The starting design was a 63-residue minibinder that lay with its first and third helices against a largely hydrophobic, helical surface of its target, an ArsR/SmtB family transcription factor from Mycobacteriales.

Target sequence: MDTPRSSVFDALADPTRREILLVLSVGELSVGDIADHISGLGRTTISSHLRILRMAGLVKERREGRYRRYSVDPAPALQLVEFMTHVYKDSLQELTAAAVPAEADREAGSQAV

Starting design: SELERDERLAVEVGARGKKALEEGEMNKKEVYKEIEEELSVIKNETRREIFITILVLYFMQFQ

In silico complex, binder last:
């Protein structure tokens, strides 16, 4: 059905996974670095969450010598925001177009903010 | 529905933030603060935090 939206929402439903993503938003980190930023979580637990995030496409893994480094992949969030924007903008534009001639398509309403 | 309302709000906040960045009216720090403030009206805590996270990730691709 709506697989990218469902996958992103499922991955983000867990508060620990959200915290990991926010820690990674500042840069590429190892599991150990992430563990240093999140008290109370062991390396094995963080690695399990990173696997889930990587399978959802939200993080990338890069091997650097003996270490694995993780970074955020923003593409699923970009795709989700653009999808939702399209859904709601088309609905709003359709209602507006029914009341206004077509050549005046500078966005009336919320898009013109 | 509350879900549809919250989704529309997140889209609107995202669109305003993008426009503000592109026009030089805000930097990313200011956009992140605006996201938290605007989405604070979402009553469902989990849904609010998910949308905040989605928008934060979305804005990482800019500058």
């Amino acid at each position: 059905m709506d697989t990218p939206r469902s996958s992103v929402f499922d991955a983000l439903a867990d508060p620990t996974r959200r915290e990991i993503l926010l820690v990674l938003s500042v840069g590429e980190l190892s599991v150990g670095d992430i563990a240093d930023h999140i008290s109370g979580l062991g390396r094995t637990t963080i690695s399990s969450h990173l696997r889930i995030l990587r399978m959802a496409g939200l993080v990338k893994e890069r091997r650097e010598g003996r270490y694995r480094r993780y970074s955020v992949d923003p593409a699923p969030a970009l795709q989700l925001v653009e999808f939702m924007t399209h859904v709601y903008k088309d609905s709003l534009q359709e209602l507006t177009a029914a009341a206004v001639p077509a050549e005046a398509d500078r966005e009336a309403g919320s898009q013109a903010v | 529905s509350e879900l549809e309302r919250d989704e529309r709000l997140a889209v609107e906040v995202g669109a305003r933030g993008k426009k503000a960045l592109e026009e030089g009216e805000m930097n990313k720090k200011e956009v992140y603060k605006e996201i938290e403030e605007e989405l604070s009206v979402i009553k469902n805590e989990t849904r609010r935090e998910i949308f905040i996270t989605i928008l934060v990730l979305y804005f990482m691709q800019f500058q």

The binder's third helix ran from target Phe9 and Leu12 to Ala77, Leu78 and Val81, while its first helix met target Met84, Thr85 and Tyr88. All structures and effects described here came from computation, and none was measured experimentally. Each variant changed the best binder so far, called the working design, and was compared with it.

## Positions 12 and 49

Leucine in place of Glu12, with tyrosine in place of Glu49, made predicted binding much weaker. Leu12 reached target Leu92 and Leu95, where glutamate had no stable partner, and Tyr49 kept the contact with target Arg18. Losing a negative charge beside that arginine may have been costly, although the two changes were not separated.

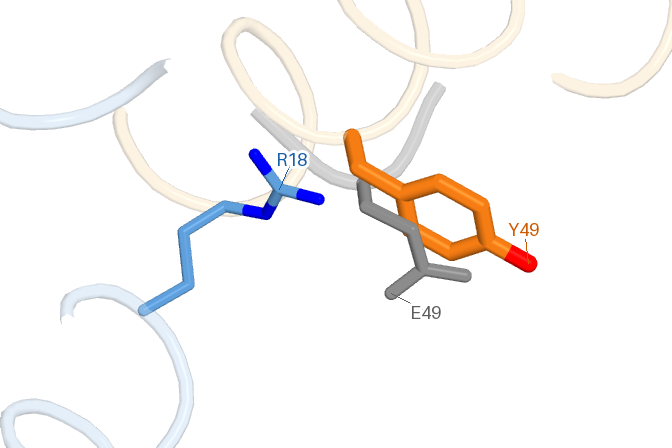
Tyrosine (orange) in place of binder Glu49 (gray), beside target Arg18 (blue). Each close-up shows one of several predicted models, with close polar atoms joined by dashes; the discussion ignores those that don't recur across predictions.

## Positions 8 and 60

With glutamine in place of Arg8 and valine in place of Met60, predicted binding was far weaker. Arg8 had rested against target Tyr88, and Met60 against target Ser25 and Val72. The variant could not be placed reliably, perhaps because the shorter side chains no longer reached these partners.

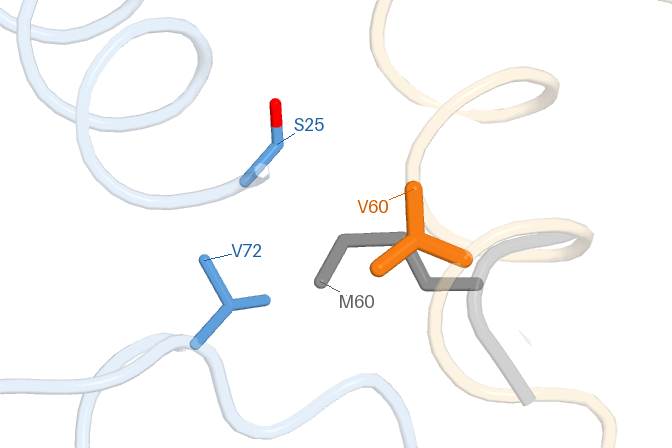
Valine in place of Met60, overlaid on the working design's pose, with target Ser25 and Val72.

## Positions 51 and 58

Tryptophan in place of Phe51 and leucine in place of Tyr58 greatly weakened predicted binding. Phe51 had met target Phe9, while Tyr58 had covered target Leu78 and Val81. No dependable binding mode emerged, so crowding at the first site and lost coverage at the second remained only possibilities.

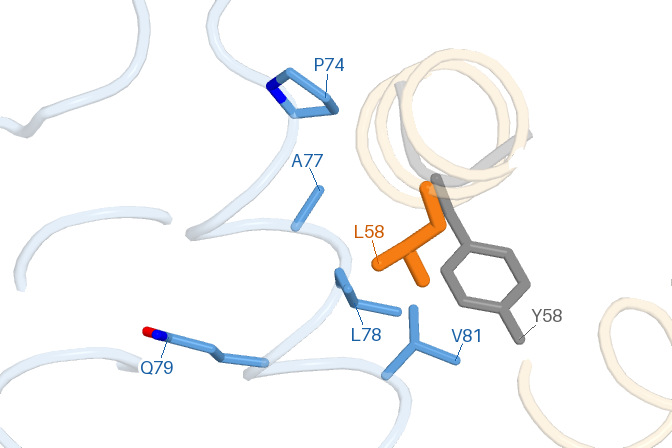
Leucine in place of Tyr58, overlaid on the earlier pose, near target Ala77, Leu78 and Val81.

## Positions 50 and 61

A variant with tryptophan in place of Ile50 and methionine in place of Gln61 was predicted to bind much more weakly. Ile50 had fitted against target Phe9, Leu12 and Ala13, and Gln61 against target Leu78. The indole may have been too bulky for its site, but the new arrangement was uncertain.

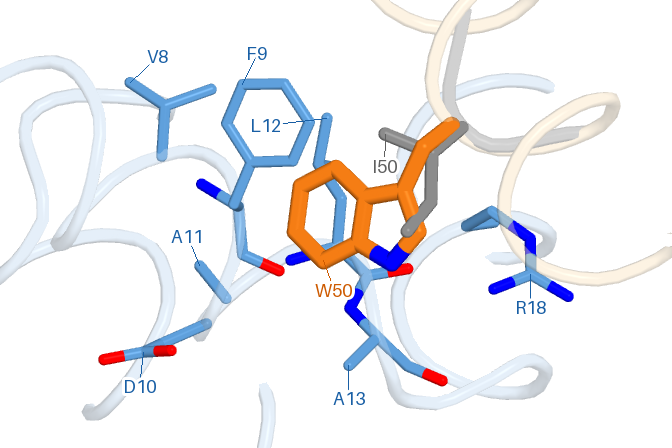
Tryptophan in place of Ile50, overlaid on the earlier pose, near target Phe9, Leu12 and Ala13.

## Positions 11 and 54

Serine in place of Val11, together with leucine in place of Ile54, left predicted binding far weaker. Ser11 exchanged valine's packing against target Met84 and Thr85 for hydrogen bonds to their backbone and contact with target Tyr88. Leu54 kept target Phe9, Leu12 and Leu80 but traded Val8 for Ala77. Binder Leu57 and Tyr58 also gained contacts, with target Leu21 and Glu82 respectively, which suggested that nonpolar fit mattered more than added contacts.

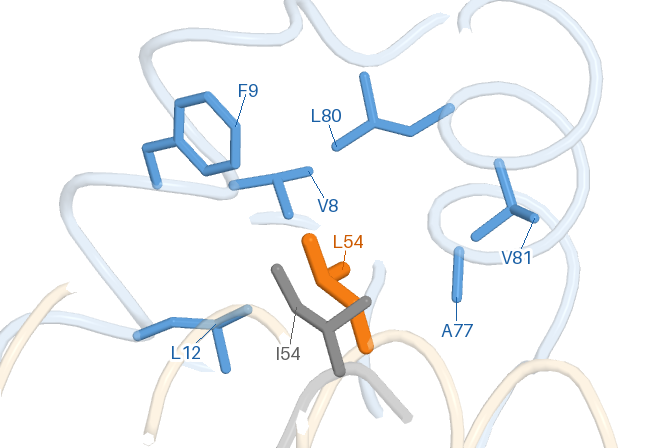
Leucine in place of Ile54, among target Val8, Phe9, Leu12, Ala77 and Leu80.

## Positions 3 and 56

Phenylalanine in place of both Leu3 and Val56 sharply weakened predicted binding. Leu3 had made no lasting target contact, and Val56 had only grazed target Leu22. There may have been too little room for a ring at position 56, though the complex was too uncertain to show this.

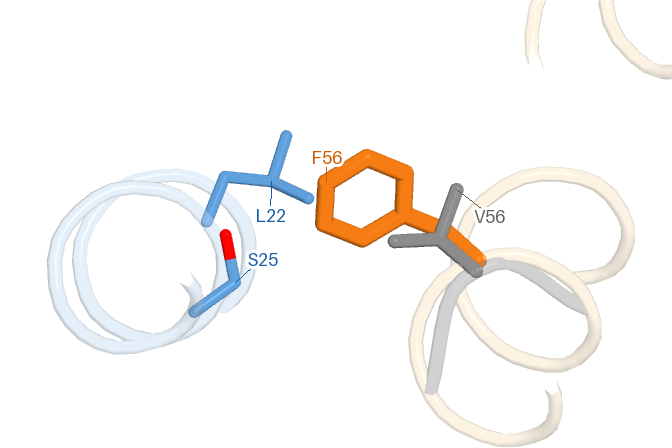
Phenylalanine in place of Val56, overlaid on the earlier pose, with target Leu22 and Ser25.

## Positions 58 and 60

Isoleucine in place of Tyr58 and leucine in place of Met60 gave much weaker predicted binding. The original contacts, tyrosine with target Leu78 and Val81 and methionine with target Ser25 and Val72, gave way to an unresolved interface. Both replacements were hydrophobic, so shape and reach probably counted at one site or both.

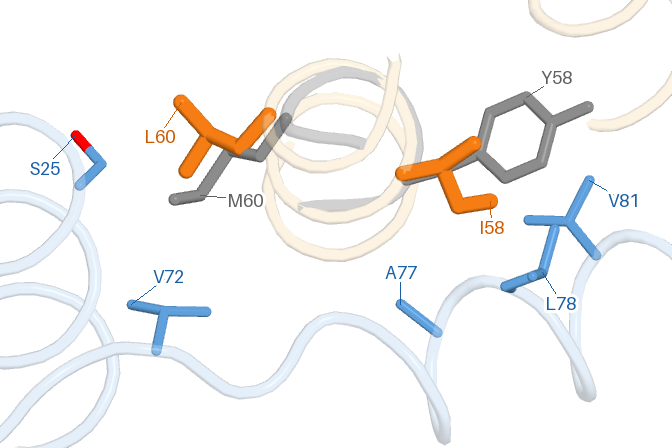
Isoleucine in place of Tyr58 and leucine in place of Met60, overlaid on the earlier pose, near target Ser25, Val72, Leu78 and Val81.

## Position 50

With leucine in place of Ile50 as the only change, predicted binding became far weaker. Isoleucine had sat against target Phe9, Leu12 and Ala13, whereas the variant found no convincing placement. Because these side chains are isomers, the result pointed to a site sensitive to where the chain branches.

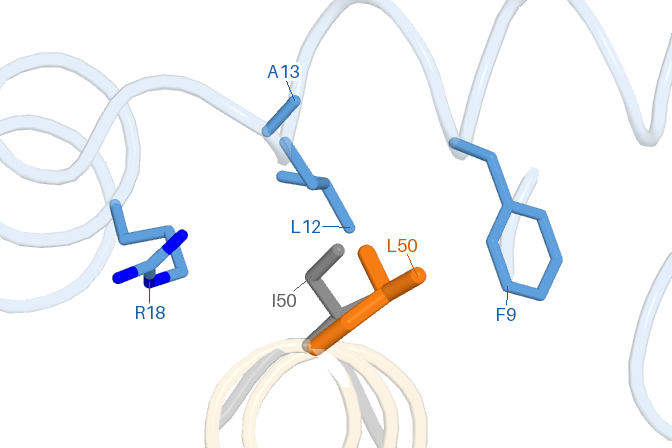
Leucine in place of Ile50, overlaid on the earlier pose, with target Phe9, Leu12, Ala13 and Arg18.

## Positions 8 and 54

Tyrosine in place of Arg8, combined with arginine in place of Ile54, weakened predicted binding greatly. Arg8 had lain against target Tyr88, and Ile54 among target Val8, Phe9, Leu12 and Leu80. The new contacts could not be assigned, but burying a charge in that nonpolar cluster was a plausible penalty.

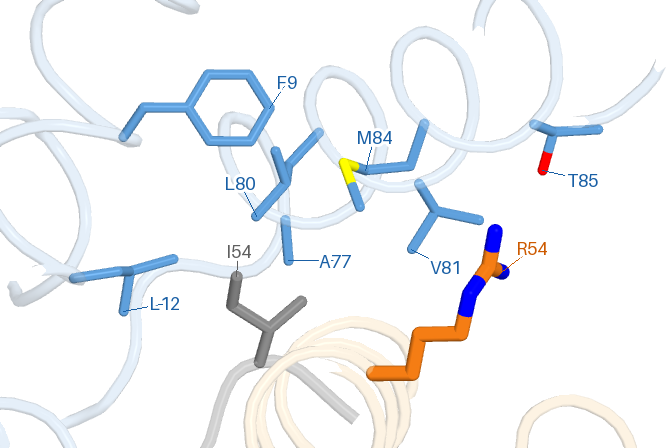
Arginine in place of Ile54, near target Phe9, Leu12, Leu80 and Met84.

## Positions 7 and 11

With aspartate in place of Glu7 and isoleucine in place of Val11, predicted binding was weaker. Asp7 kept the hydrogen bond to target Tyr88 and met Met84, but lacked the salt bridge to target Arg5. Ile11 added target Val81 to valine's contacts, while binder Thr53 lost target Leu12. The shorter acid or the larger hydrophobe may have disturbed the fit.

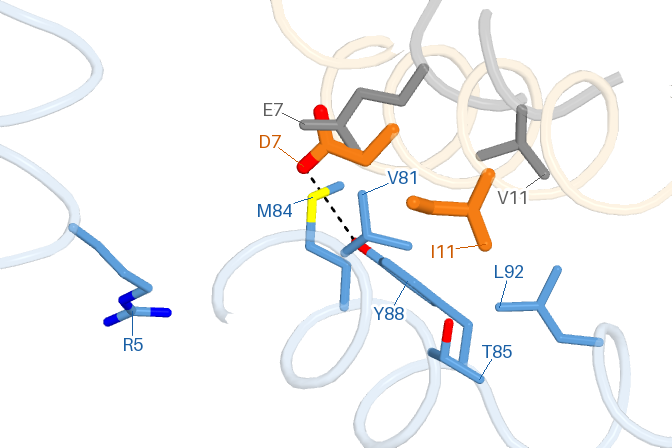
Aspartate in place of Glu7 and isoleucine in place of Val11, near target Arg5, Val81, Met84 and Tyr88.

## Positions 7 and 11 revisited

Asparagine in place of Glu7 and alanine in place of Val11 produced much weaker predicted binding. Asn7 still hydrogen-bonded to target Tyr88 but had no charge to pair with target Arg5. Ala11 merely brushed target Met84, Thr85 and Tyr88, consistent with a need for more nonpolar bulk there.

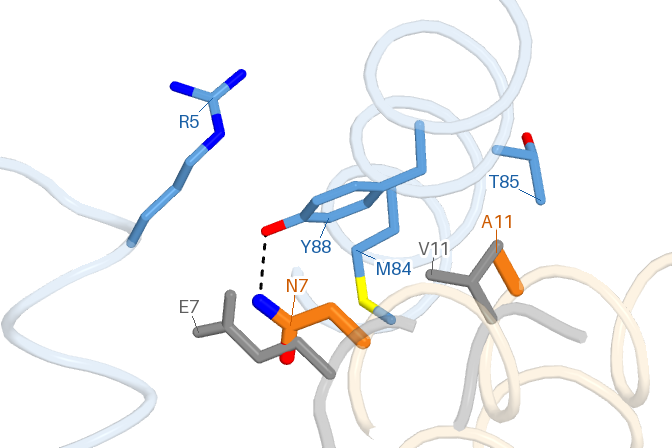
Asparagine in place of Glu7 and alanine in place of Val11, with target Arg5, Met84, Thr85 and Tyr88.

## Position 16

Histidine in place of Arg16 left predicted binding essentially unchanged. The contact with Val113, the target's last residue, disappeared, and binder Thr53 gained one with target Arg18. The terminal contact therefore seemed dispensable. The starting sequence remained the working design.

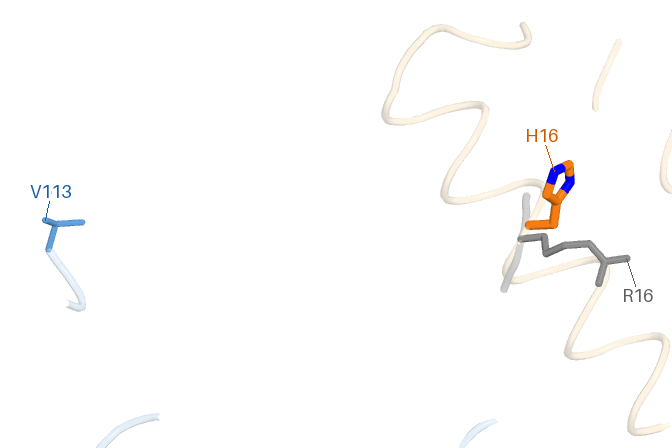
Histidine in place of Arg16, with target Val113.

## Positions 11 and 54 revisited

For threonine in place of Val11 and aspartate in place of Ile54, the prediction was far weaker binding. Val11 had contacted target Met84 and Thr85, and Ile54 the cluster around target Phe9 and Leu12, but the variant had no trustworthy placement. Both changes added polarity, and the carboxylate was probably the harder to bury.

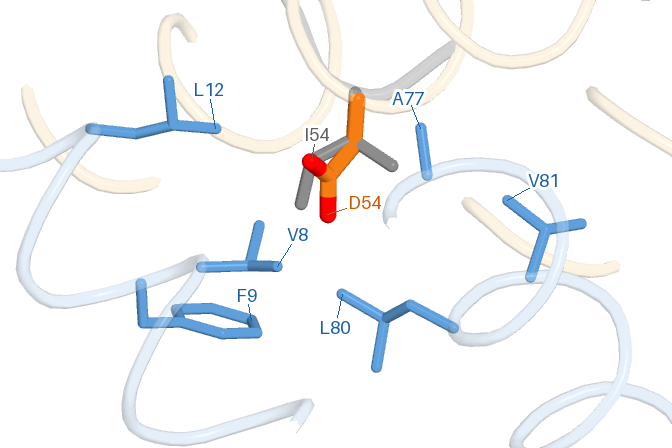
Aspartate in place of Ile54, overlaid on the earlier pose, among target Val8, Phe9, Leu12 and Leu80.

## Position 8

Asparagine in place of Arg8 was enough to make predicted binding much weaker. Arginine's long side chain had lain against target Tyr88, and without it the binder's position became uncertain. Glutamine and tyrosine here had also accompanied large losses, suggesting that length, positive charge or both mattered.

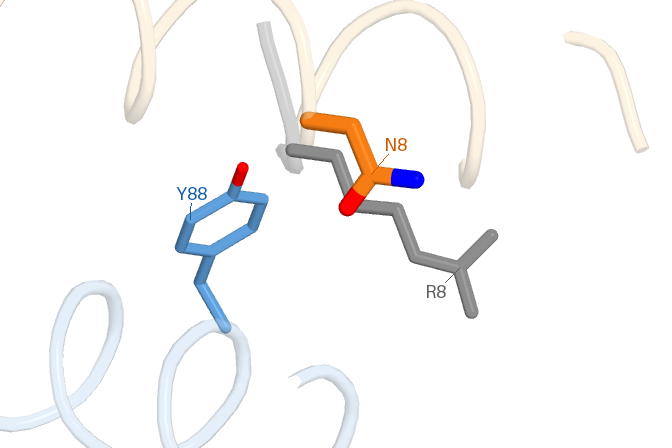
Asparagine in place of Arg8, with target Tyr88.

## Position 36

Arginine in place of Glu36, on the second helix, made predicted binding stronger. Glutamate had no regular target partner, and arginine only skimmed target Leu22. So slight a contact did not explain the gain, which may have reflected the reversal of charge. Arg36 entered the working design.

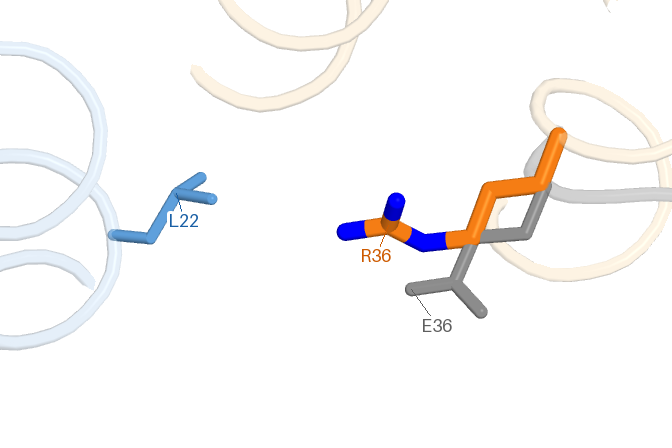
Arginine in place of Glu36, with target Leu22.

## Position 28

Phenylalanine in place of Lys28, also on the second helix, gave far weaker predicted binding. Neither side chain engaged the target consistently, and binder Glu4 gained a contact with target Tyr88. The contacts did not account for the loss, and the working design kept its lysine.

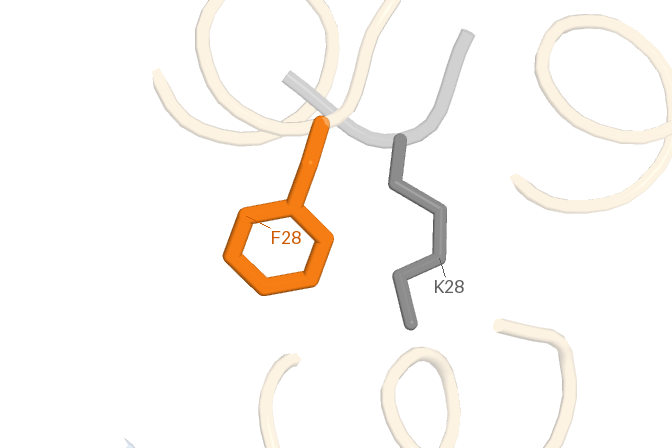
Phenylalanine in place of Lys28, with no target residue close enough to draw.

## Positions 10 and 32

With phenylalanine in place of Ala10 and glutamine in place of Tyr32, predicted binding strengthened. Unlike alanine, Phe10 reached target Val81 and Met84, nonpolar partners well suited to a ring, while position 32 made no steady contact in either form. Binder Glu4 gained target Tyr88, the contact with target Ala77 passed from binder Leu57 to Ile54, and binder Glu7 lost its salt bridge to target Arg5. The ring was the likelier contributor but was not tested alone. Both changes were carried forward.

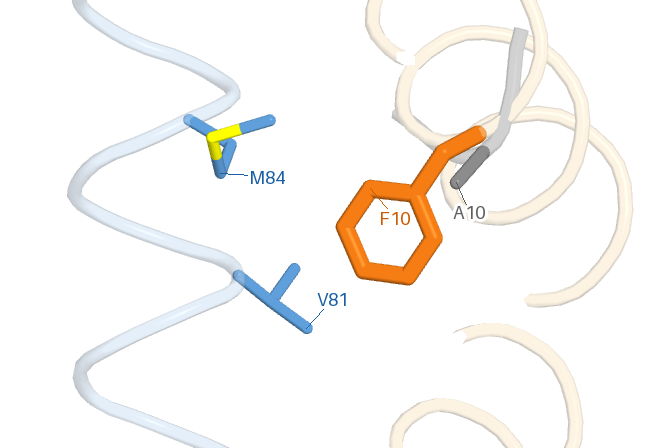
Phenylalanine in place of Ala10, with target Val81 and Met84.

## Position 49

Glycine in place of Glu49 made little difference to predicted binding. Contact with target Arg18 became marginal, and binder Gln61 gained target Pro74. Binder Arg8 lost a salt bridge to target Asp90, and binder Phe10 lost target Val81. The acid thus appeared inessential, casting doubt on lost charge as the explanation for the earlier Tyr49 variant. Glycine was not retained.

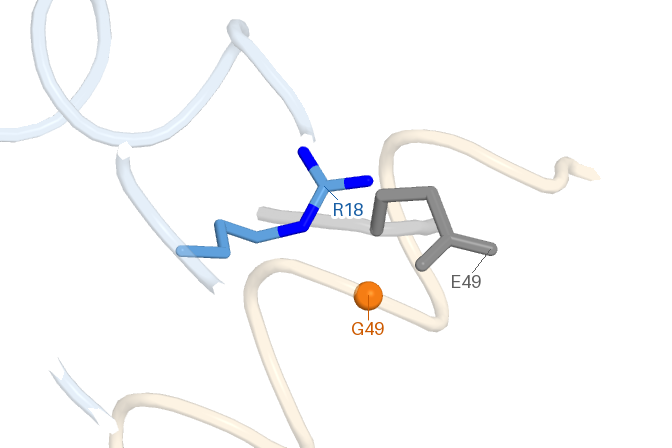
Glycine in place of Glu49, with target Arg18.

## Positions 28 and 46

Phenylalanine in place of Lys28, paired with glutamate in place of Thr46, yielded stronger predicted binding, and both changes were kept. Phe28 again had no stable target contact, and Glu46, like threonine, only grazed target Ala13 and Arg18. Binder Leu57 regained target Ala77. Attraction between Glu46 and the target arginine may have helped. However, Phe10 and Gln32 had arrived since Phe28 was tested alone, so the reversal could not be credited to glutamate.

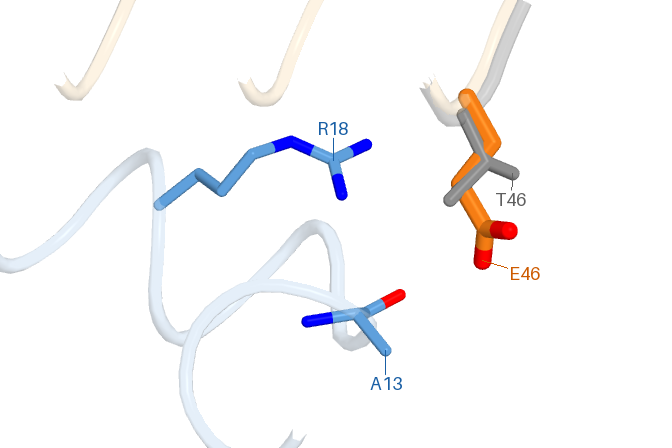
Glutamate in place of Thr46, with target Ala13 and Arg18.

## The resulting design

The best design combined Phe10, Phe28, Gln32, Arg36 and Glu46. Its predicted binding was far stronger than that of the start, and its interface was modelled with confidence.

Final design: SELERDERLFVEVGARGKKALEEGEMNFKEVQKEIREELSVIKNEERREIFITILVLYFMQFQ

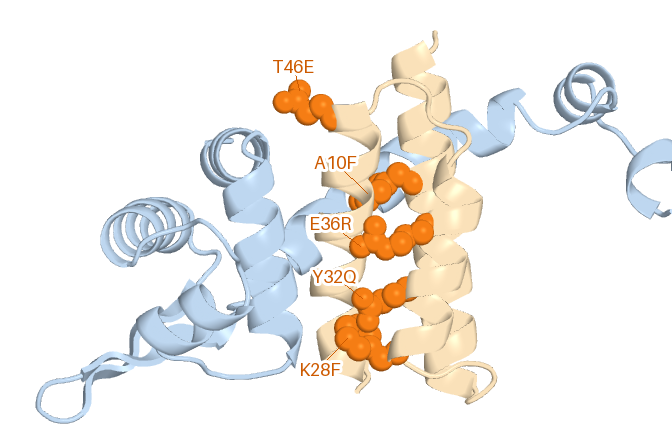
The final complex, with the target pale blue, the binder pale orange and the side chains that differ from the start as orange spheres.

The predictions favored a conserved, closely fitted hydrophobic face on the binder's third helix. The clearest case was isoleucine at position 50, against target Phe9 and Leu12, where even leucine was poorly tolerated. Paired changes gave less direct support for isoleucine at 54 in the same cluster, tyrosine at 58 over target Leu78 and Val81, and methionine at 60 beside target Ser25 and Val72.

On the first helix, the predictions favored arginine at 8 against target Tyr88 and, on paired evidence, glutamate at 7 hydrogen-bonded to that tyrosine, an aromatic ring at 10 and compact, nonpolar valine at 11 around target Met84. They argued against putting charge or extra bulk into the central cluster and against shortening the side chains at 8, 11, 58 and 60. Every predicted gain left the original core residues in place and came from positions that had previously touched the target lightly or not at all.